Biochemist: The target is a HicB family protein from Peribacillus deserti: MGGEQMPFYQFYALVEPREDAFFVKFPDIKSCFAEGKTRTEAVTLAEDTLGAYLSFCEDERTEIPEPSSESDIEVIQGTSLVQVQVNTDQYKGRTP

The starting minibinder is: MGFILYLESQVRNYVKKGDKKKAKELIRDFKRIAENVDDEEIKKIYKDFIDALEEVIDIDPNDVEKIDEIAKKYLKKMMKLQ

Predicted complex (target, then binder):
């Protein structure tokens, strides 16, 4: 009954505090990043960015990068690591 | 890629509301955010996308079809870098 089954995707993101904001980037997906005035806003925008990217990849049938494990990601002092989950079904129909 | 989709959607919404100043404000914010991109090829695509979007807003902000066309063009460019 086993099977690798994920109805959604999980990628780690790095949250970097800035003077007036938080910058979020994905080590595995360099085209996905976000910024927000609060940590919550930045992570929420990052989730939307990731979801839109992955949904677009699914629609275009392009390869989606394999998520790195926590141990493969270098976390610099002052930054933090957050696991972001998205369900690409929520982003269908948002492409131009 | 998500960056492109999000910005295009928000700009289109502000343009449809007639709020050109908010659309331009958002474009400036995203120019600043794009400068933080580490990969130079990705950074260039985002900056070119934002510049093209800004030009359309300056010339004919009501041309939402052109806004969508620009977003599609740069999404395809971004996918090739994957």
């Amino acid at each position: 009954m086993g099977g690798e089954q994920m109805p959604f995707y999980q990628f780690y993101a790095l949250v970097e505090p800035r003077e007036d904001a938080f910058f979020v980037k994905f080590p595995d997906i360099k085209s996905c990043f976000a910024e927000g005035k609060t940590r919550t806003e930045a992570v929420t925008l990052a989730e939307d960015t990731l979801g839109a990217y992955l949904s677009f990849c699914e629609d275009e049938r392009t390869e989606i990068p394999e998520p790195s494990s926590e141990s493969d990601i270098e976390v610099i002092q002052g930054t933090s690591l957050v696991q972001v989950q998205v369900n690409t079904d929520q982003y269908k129909g948002r492409t131009p | 890629m998500g960056f492109i989709l999000y910005l295009e959607s928000q700009v289109r919404n502000y343009v449809k509301k007639g709020d050109k100043k908010k659309a331009k404000e958002l474009i400036r914010d995203f120019k600043r955010i794009a400068e933080n991109v580490d990969d130079e090829e990705i950074k260039k695509i985002y900056k070119d996308f934002i510049d093209a979007l800004e030009e359309v807003i300056d010339i004919d902000p009501n041309d939402v079809e052109k806004i969508d066309e620009i977003a599609k063009k740069y999404l395809k460019k971004m996918m090739k870098l994957q």

What does the site look like?

Structural biologist: Target strands supply F23, F33, A34 and E35, and its helices supply E41, L45, D48, T49, A52, Y53 and F56. Its loops add R18, S31, C32, R94, T95 and P96. All structures here, and all verdicts on binding, are computed rather than measured.

Biochemist: Do the binder mutations I33A and D38E bring about stronger binding?

Structural biologist: Yes, much stronger binding is predicted. The starting design has no dependable docked position. Now A33, in binder helix 2, rests against target F33, A34 and E35, hydrogen-bonding to E35 through its backbone. Loop residue E38 makes no lasting contact. A small side chain may let the helix approach the strand, though neither mutation is tested alone. This variant becomes the running best.

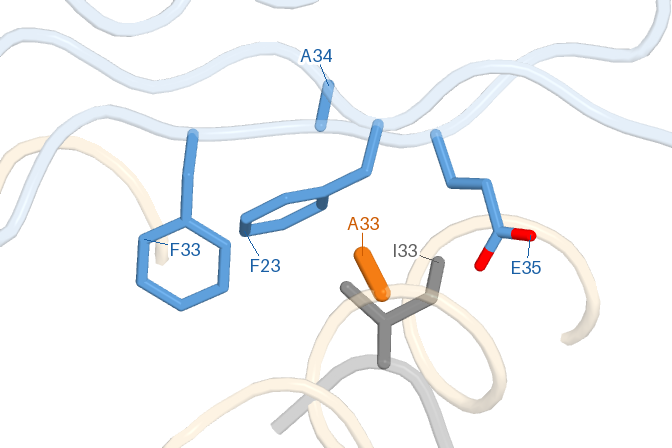
I33A beside target F23, F33, A34 and E35, with the old side chain gray, the new orange and target residues blue. Here and below, any dashes link polar atoms that lie close in one sampled model; the text follows the consensus of the predictions, so the two can differ.

Biochemist: Does the E8H, A52D, D60N variant bind less or more avidly than the running best?

Structural biologist: Far less avidly, by prediction. H8, in helix 1, touches target P96 as E8 does, while binder positions 52 and 60 stay off the interface. Binder G2 loses its backbone hydrogen bond to target S31, but no single mutation can be blamed.

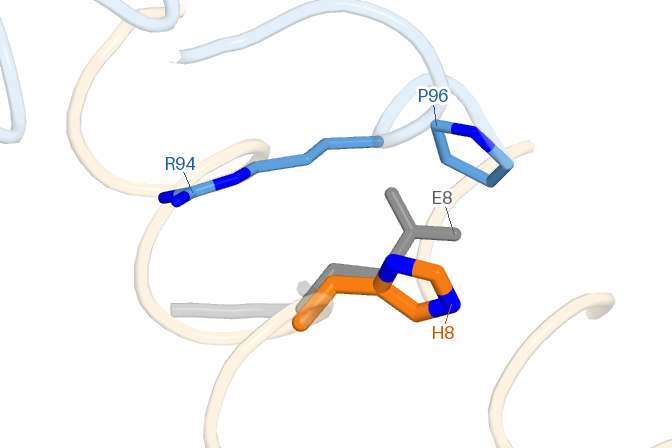
E8H with target R94 and P96.

Biochemist: Does F3M favour binding or disfavour it?

Structural biologist: It strongly disfavours predicted binding. F3, early in helix 1, packs against target F33 and forms a backbone-to-backbone hydrogen bond with S31. Methionine still reaches F33, but that bond goes. A flexible chain may seat less well than a flat ring.

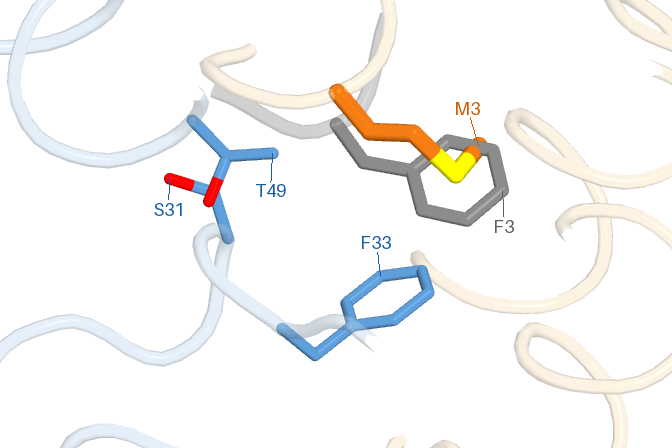
F3M with target S31, F33 and T49.

Biochemist: Does E8W make the binder stick better?

Structural biologist: No, it makes modelled binding much worse. Tryptophan takes over glutamate's contact with target P96, and binder R12 joins it there. These contacts don't explain the drop.

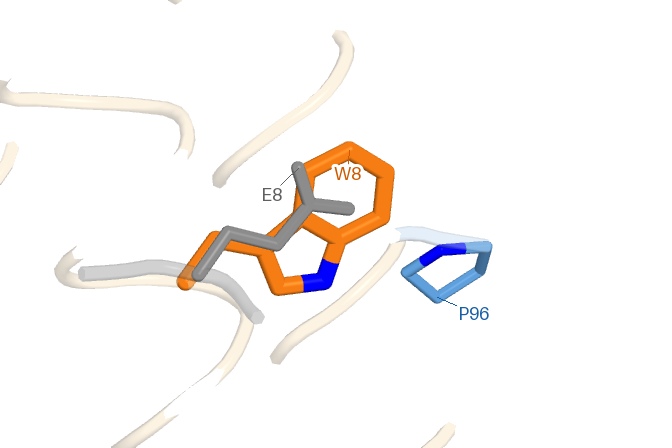
E8W with target P96.

Biochemist: Should I expect F3M with E65D and E69K to boost binding?

Structural biologist: No, expect a steep decline. M3 again touches target F33 without the bond to S31. The helix 4 positions, 65 and 69, have no stable target contact before or after, so F3M is the likely cause.

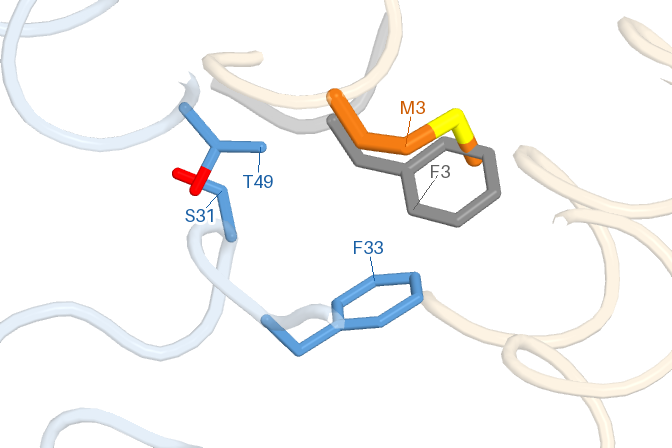
F3M beside target S31, F33 and T49.

Biochemist: Any binding penalty from Y6A?

Structural biologist: None; it's a predicted bonus. Alanine, in helix 1, keeps tyrosine's packing against target D48 and T49 but gives up its hydrogen bond to D48. Binder Q10 now bonds to D48 instead, and binder K72 and L75 reach target P96, though the salt bridge from binder R32 to target E35 is lost. Removing bulk probably lets the helices settle together. Y6A joins the running best.

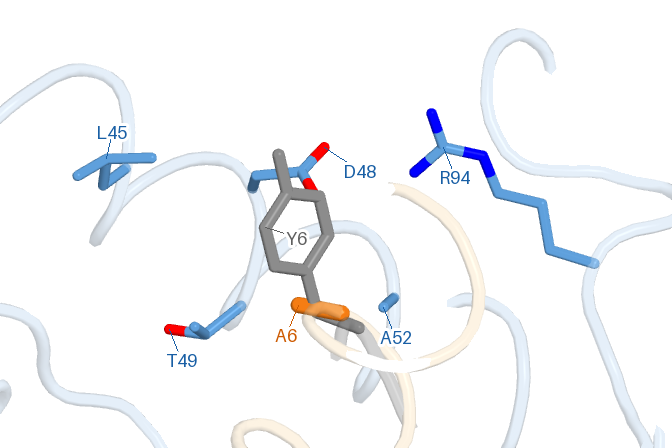
Y6A with target L45, D48, T49, A52 and R94.

Biochemist: Do E8W, N36H and E55R together strengthen binding?

Structural biologist: Yes, stronger binding is predicted. E8 only grazes target R94 and P96, whereas W8 lies against T95 and P96. In helix 2, N36 hydrogen-bonds to target R18 and touches F23; H36 packs against both and bonds to E35. R55 stays off the interface, and binder R32 regains its salt bridge.

Both new rings offer broader packing surfaces, but the credit can't be divided. Since E8W alone fares badly earlier, its effect may depend on Y6A or the accompanying mutations. All three enter the running best.

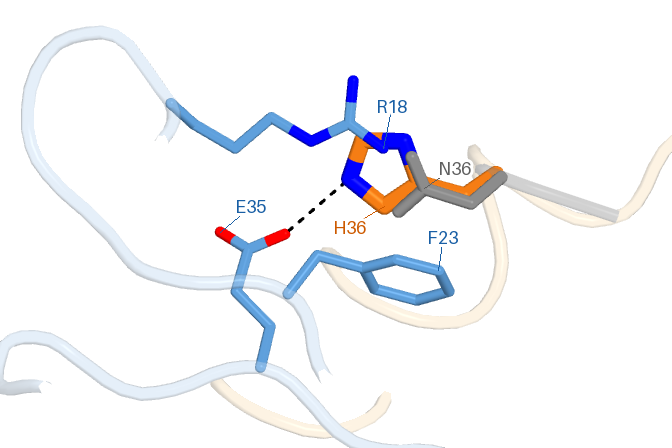
N36H with target R18, F23 and E35.

Biochemist: Is the Y46F variant a less or more avid binder?

Structural biologist: Much less avid, in the prediction. Y46, in helix 3, packs against target F33; phenylalanine does too, and adds S31. The missing hydroxyl evidently matters. It appears able to bond to the target S31 backbone in some variants, but not in the running best, so the reason is uncertain.

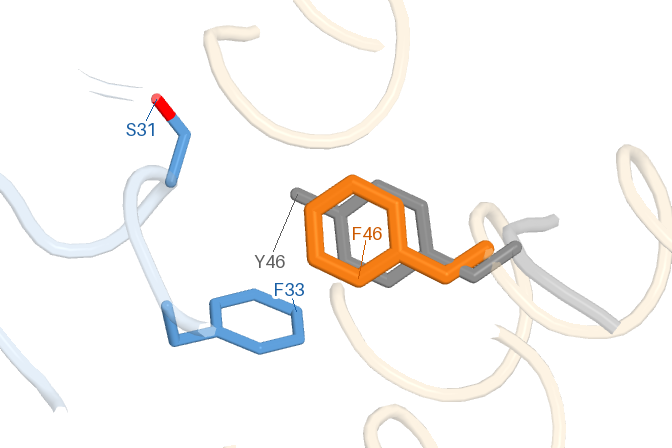
Y46F with target S31 and F33.

Biochemist: Do W8L and Q10N favour binding or disfavour it?

Structural biologist: The predictions disfavour them. Leucine keeps target P96 but loses T95, and binder R12 slips off P96. N10 retains glutamine's hydrogen bond to target D48. Reduced coverage of the target's tail may be the cost, though the shorter amide could contribute.

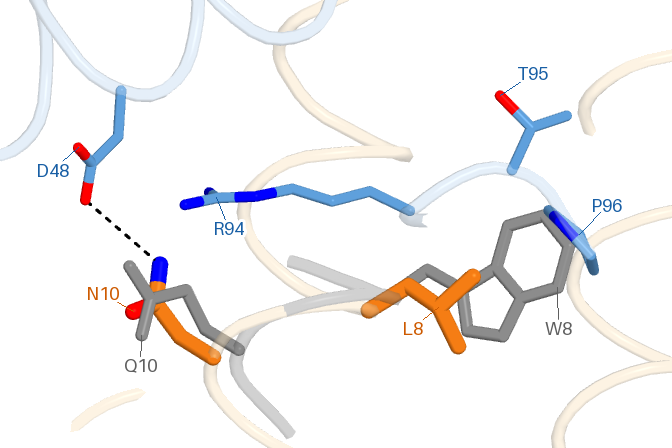
W8L and Q10N with target D48, R94, T95 and P96.

Biochemist: Do S9A and A33L improve the binder's grip?

Structural biologist: No, predicted binding is far worse, with no reliable docking left. Alanine cannot make S9's side-chain hydrogen bond to target R94. Leucine may crowd the strand at target F33 and A34, where A33 fits, echoing the starting isoleucine.

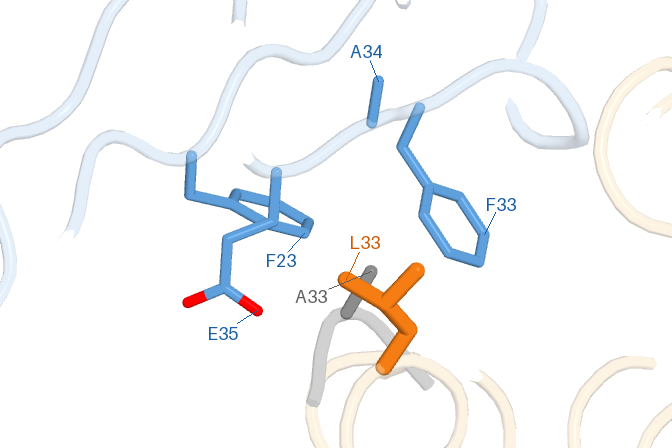
A33L with target F23, F33, A34 and E35.

Biochemist: Should I expect a boost from A34V, Y46F and M79R?

Structural biologist: No, expect a large decline. Binder V34 presses on target F33, which alanine only brushes, and R79 in helix 4 gains a salt bridge to target E60. F46 touches target S31 and F33 as before. The extra contacts apparently cannot offset Y46F.

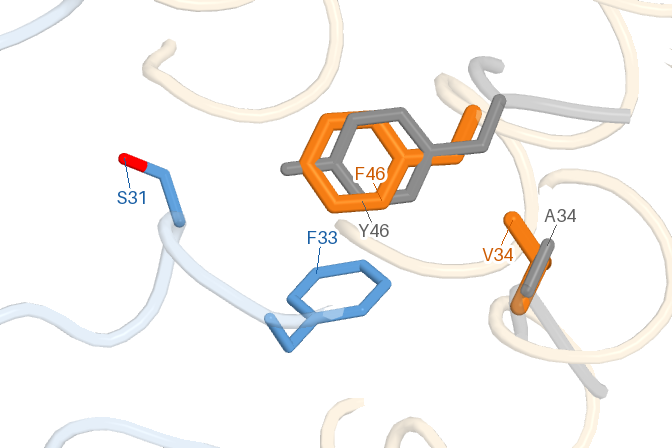
Y46F and A34V with target S31 and F33.

Biochemist: Any penalty from F3M, K72R and M79R?

Structural biologist: Yes, a heavy predicted penalty. R72 increases contact with target P96 and R79 reaches F56, while binder R12 and D68 leave P96. M3 keeps both the target F33 contact and the S31 bond, so loss of that bond can't be the general explanation for F3M.

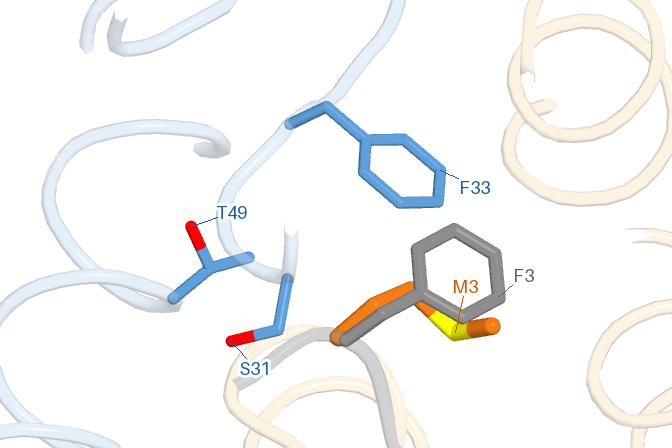
F3M near target S31, F33 and T49.

Biochemist: Does F3M with F30Y give stronger binding?

Structural biologist: No, computed binding weakens sharply. M3 loses the bond to target S31. F30, in helix 2, packs against target T49, but tyrosine doesn't hold that contact, perhaps because its hydroxyl is hard to accommodate.

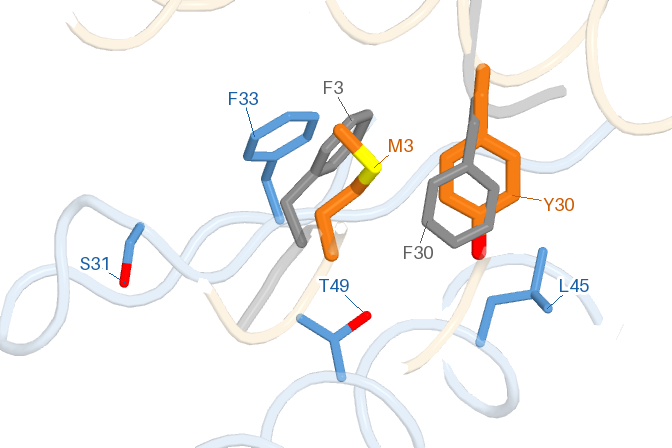
F3M and F30Y with target S31, F33, L45 and T49.

Biochemist: Does the F30Y, Y46F variant bind less or more avidly?

Structural biologist: Far less avidly, as modelled. Y30 again leaves target T49, while F46 stays on F33. Both variants carrying F30Y include another mutation that is harmful alone, so its own cost is unknown.

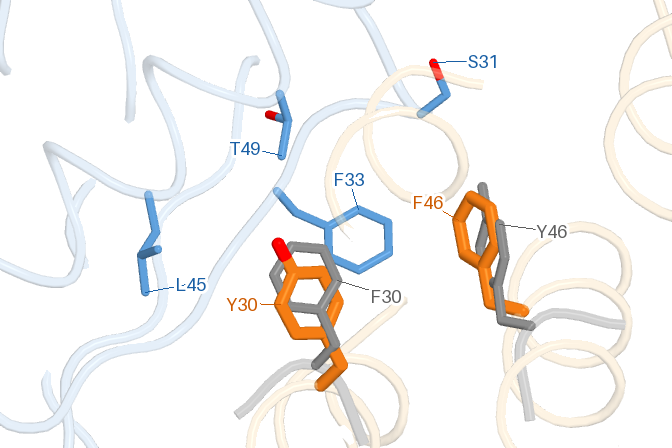
Y46F and F30Y with target S31, F33, L45 and T49.

Biochemist: Does F3M alone, on the current running best, favour binding or disfavour it?

Structural biologist: It disfavours predicted binding, though less severely than before. The target S31 bond and F33 contact both persist, which suggests that the phenyl ring itself matters.

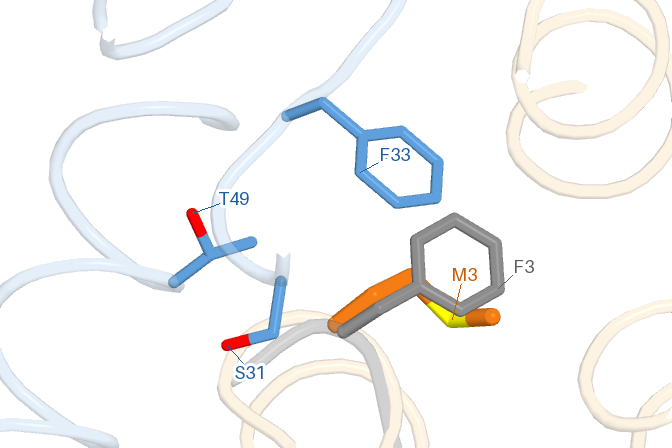
F3M alongside target S31, F33 and T49.

Biochemist: Do F3V and L5V make the binder stick better?

Structural biologist: No, they make predicted binding much worse. V3 keeps the target S31 bond and touches C32, F33 and T49; V5, like leucine, touches A52 and F56. However, binder A6 and Q10 both lose target D48. These shorter, beta-branched side chains suit helices poorly and may shift helix 1.

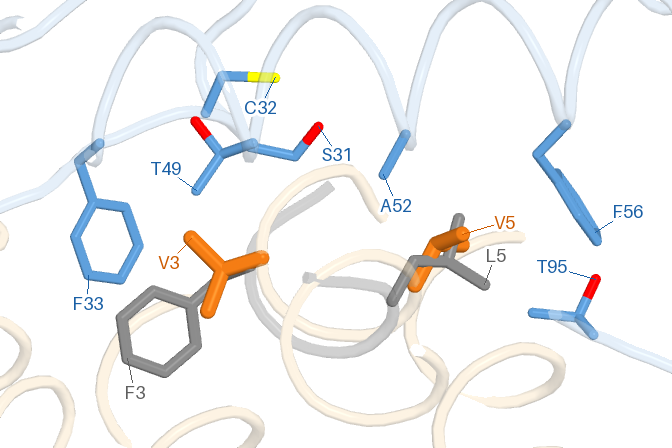
F3V and L5V with target S31, C32, F33, T49, A52, F56 and T95.

Biochemist: Should I expect R12V, A33L and H36M to boost binding?

Structural biologist: No, expect a severe decline, with no trustworthy placement. The variant replaces R12 on target P96 and H36 on R18, F23 and E35. Leucine at binder position 33 may again obstruct the strand, though it isn't isolated.

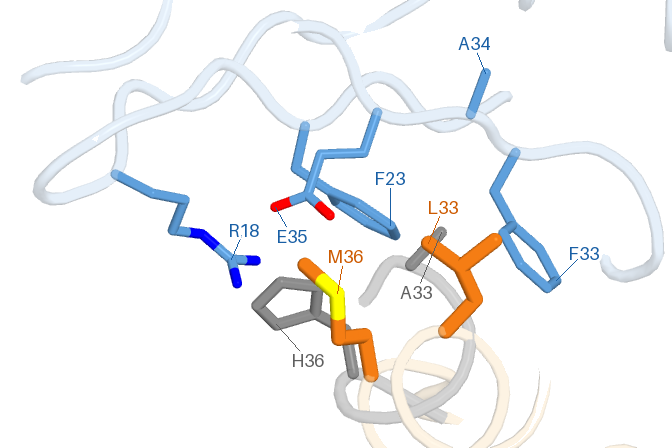
H36M and A33L with target R18, F23, F33, A34 and E35.

Biochemist: Any penalty from A6P, A33F and H36N?

Structural biologist: Yes, a large predicted one, and the docking is again unresolved. Proline could distort helix 1 where A6 meets target D48 and T49, phenylalanine could crowd the target strand, and asparagine removes the ring lying against target F23. Any of these might contribute.

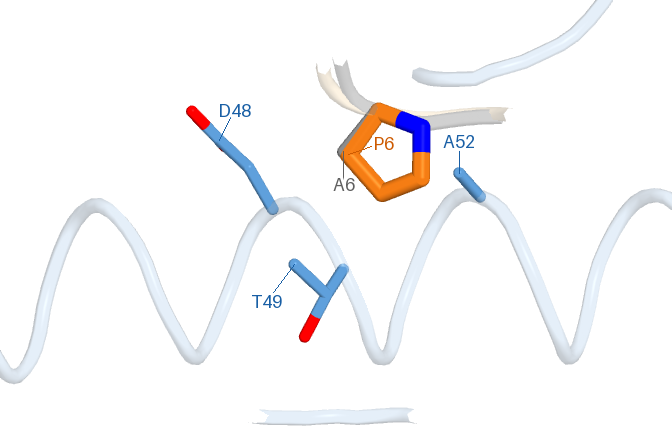
A6P with target D48, T49 and A52, the variant overlaid on the earlier design's pose.

Biochemist: Which design comes out best overall?

Structural biologist: The one carrying Y6A, E8W, I33A, N36H, D38E and E55R. It has a confidently modelled interface and is predicted to bind far better than the start: MGFILALWSQVRNYVKKGDKKKAKELIRDFKRAAEHVEDEEIKKIYKDFIDALERVIDIDPNDVEKIDEIAKKYLKKMMKLQ

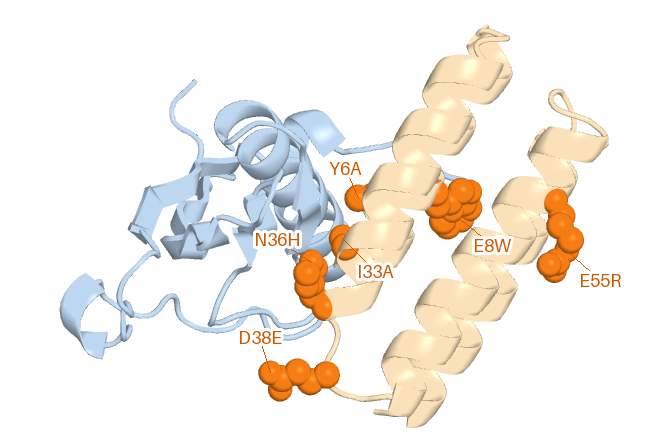
The final complex, with the target pale blue, the binder pale orange and side chains that differ from the start as orange spheres.

Biochemist: So what does this target want from a binder?

Structural biologist: The predictions favour aromatic side chains around target F33, specifically phenylalanine at binder position 3 and tyrosine at 46, with the binder's N-terminal backbone bonding to target S31. They favour alanine at binder position 6, against target D48 and T49, and probably at 33, against the strand.

With less certainty about individual contributions, they favour keeping binder L5 on target A52 and F56, F30 on T49, W8 and R12 on the tail around P96, and H36 on R18 and F23. Polar partners complete the interface: binder S9 for target R94, Q10 for D48 and R32 for E35.

They argue against methionine at binder position 3, removing the hydroxyl at 46, and bulk at 6 or 33. Extra contacts alone don't guarantee better predicted binding.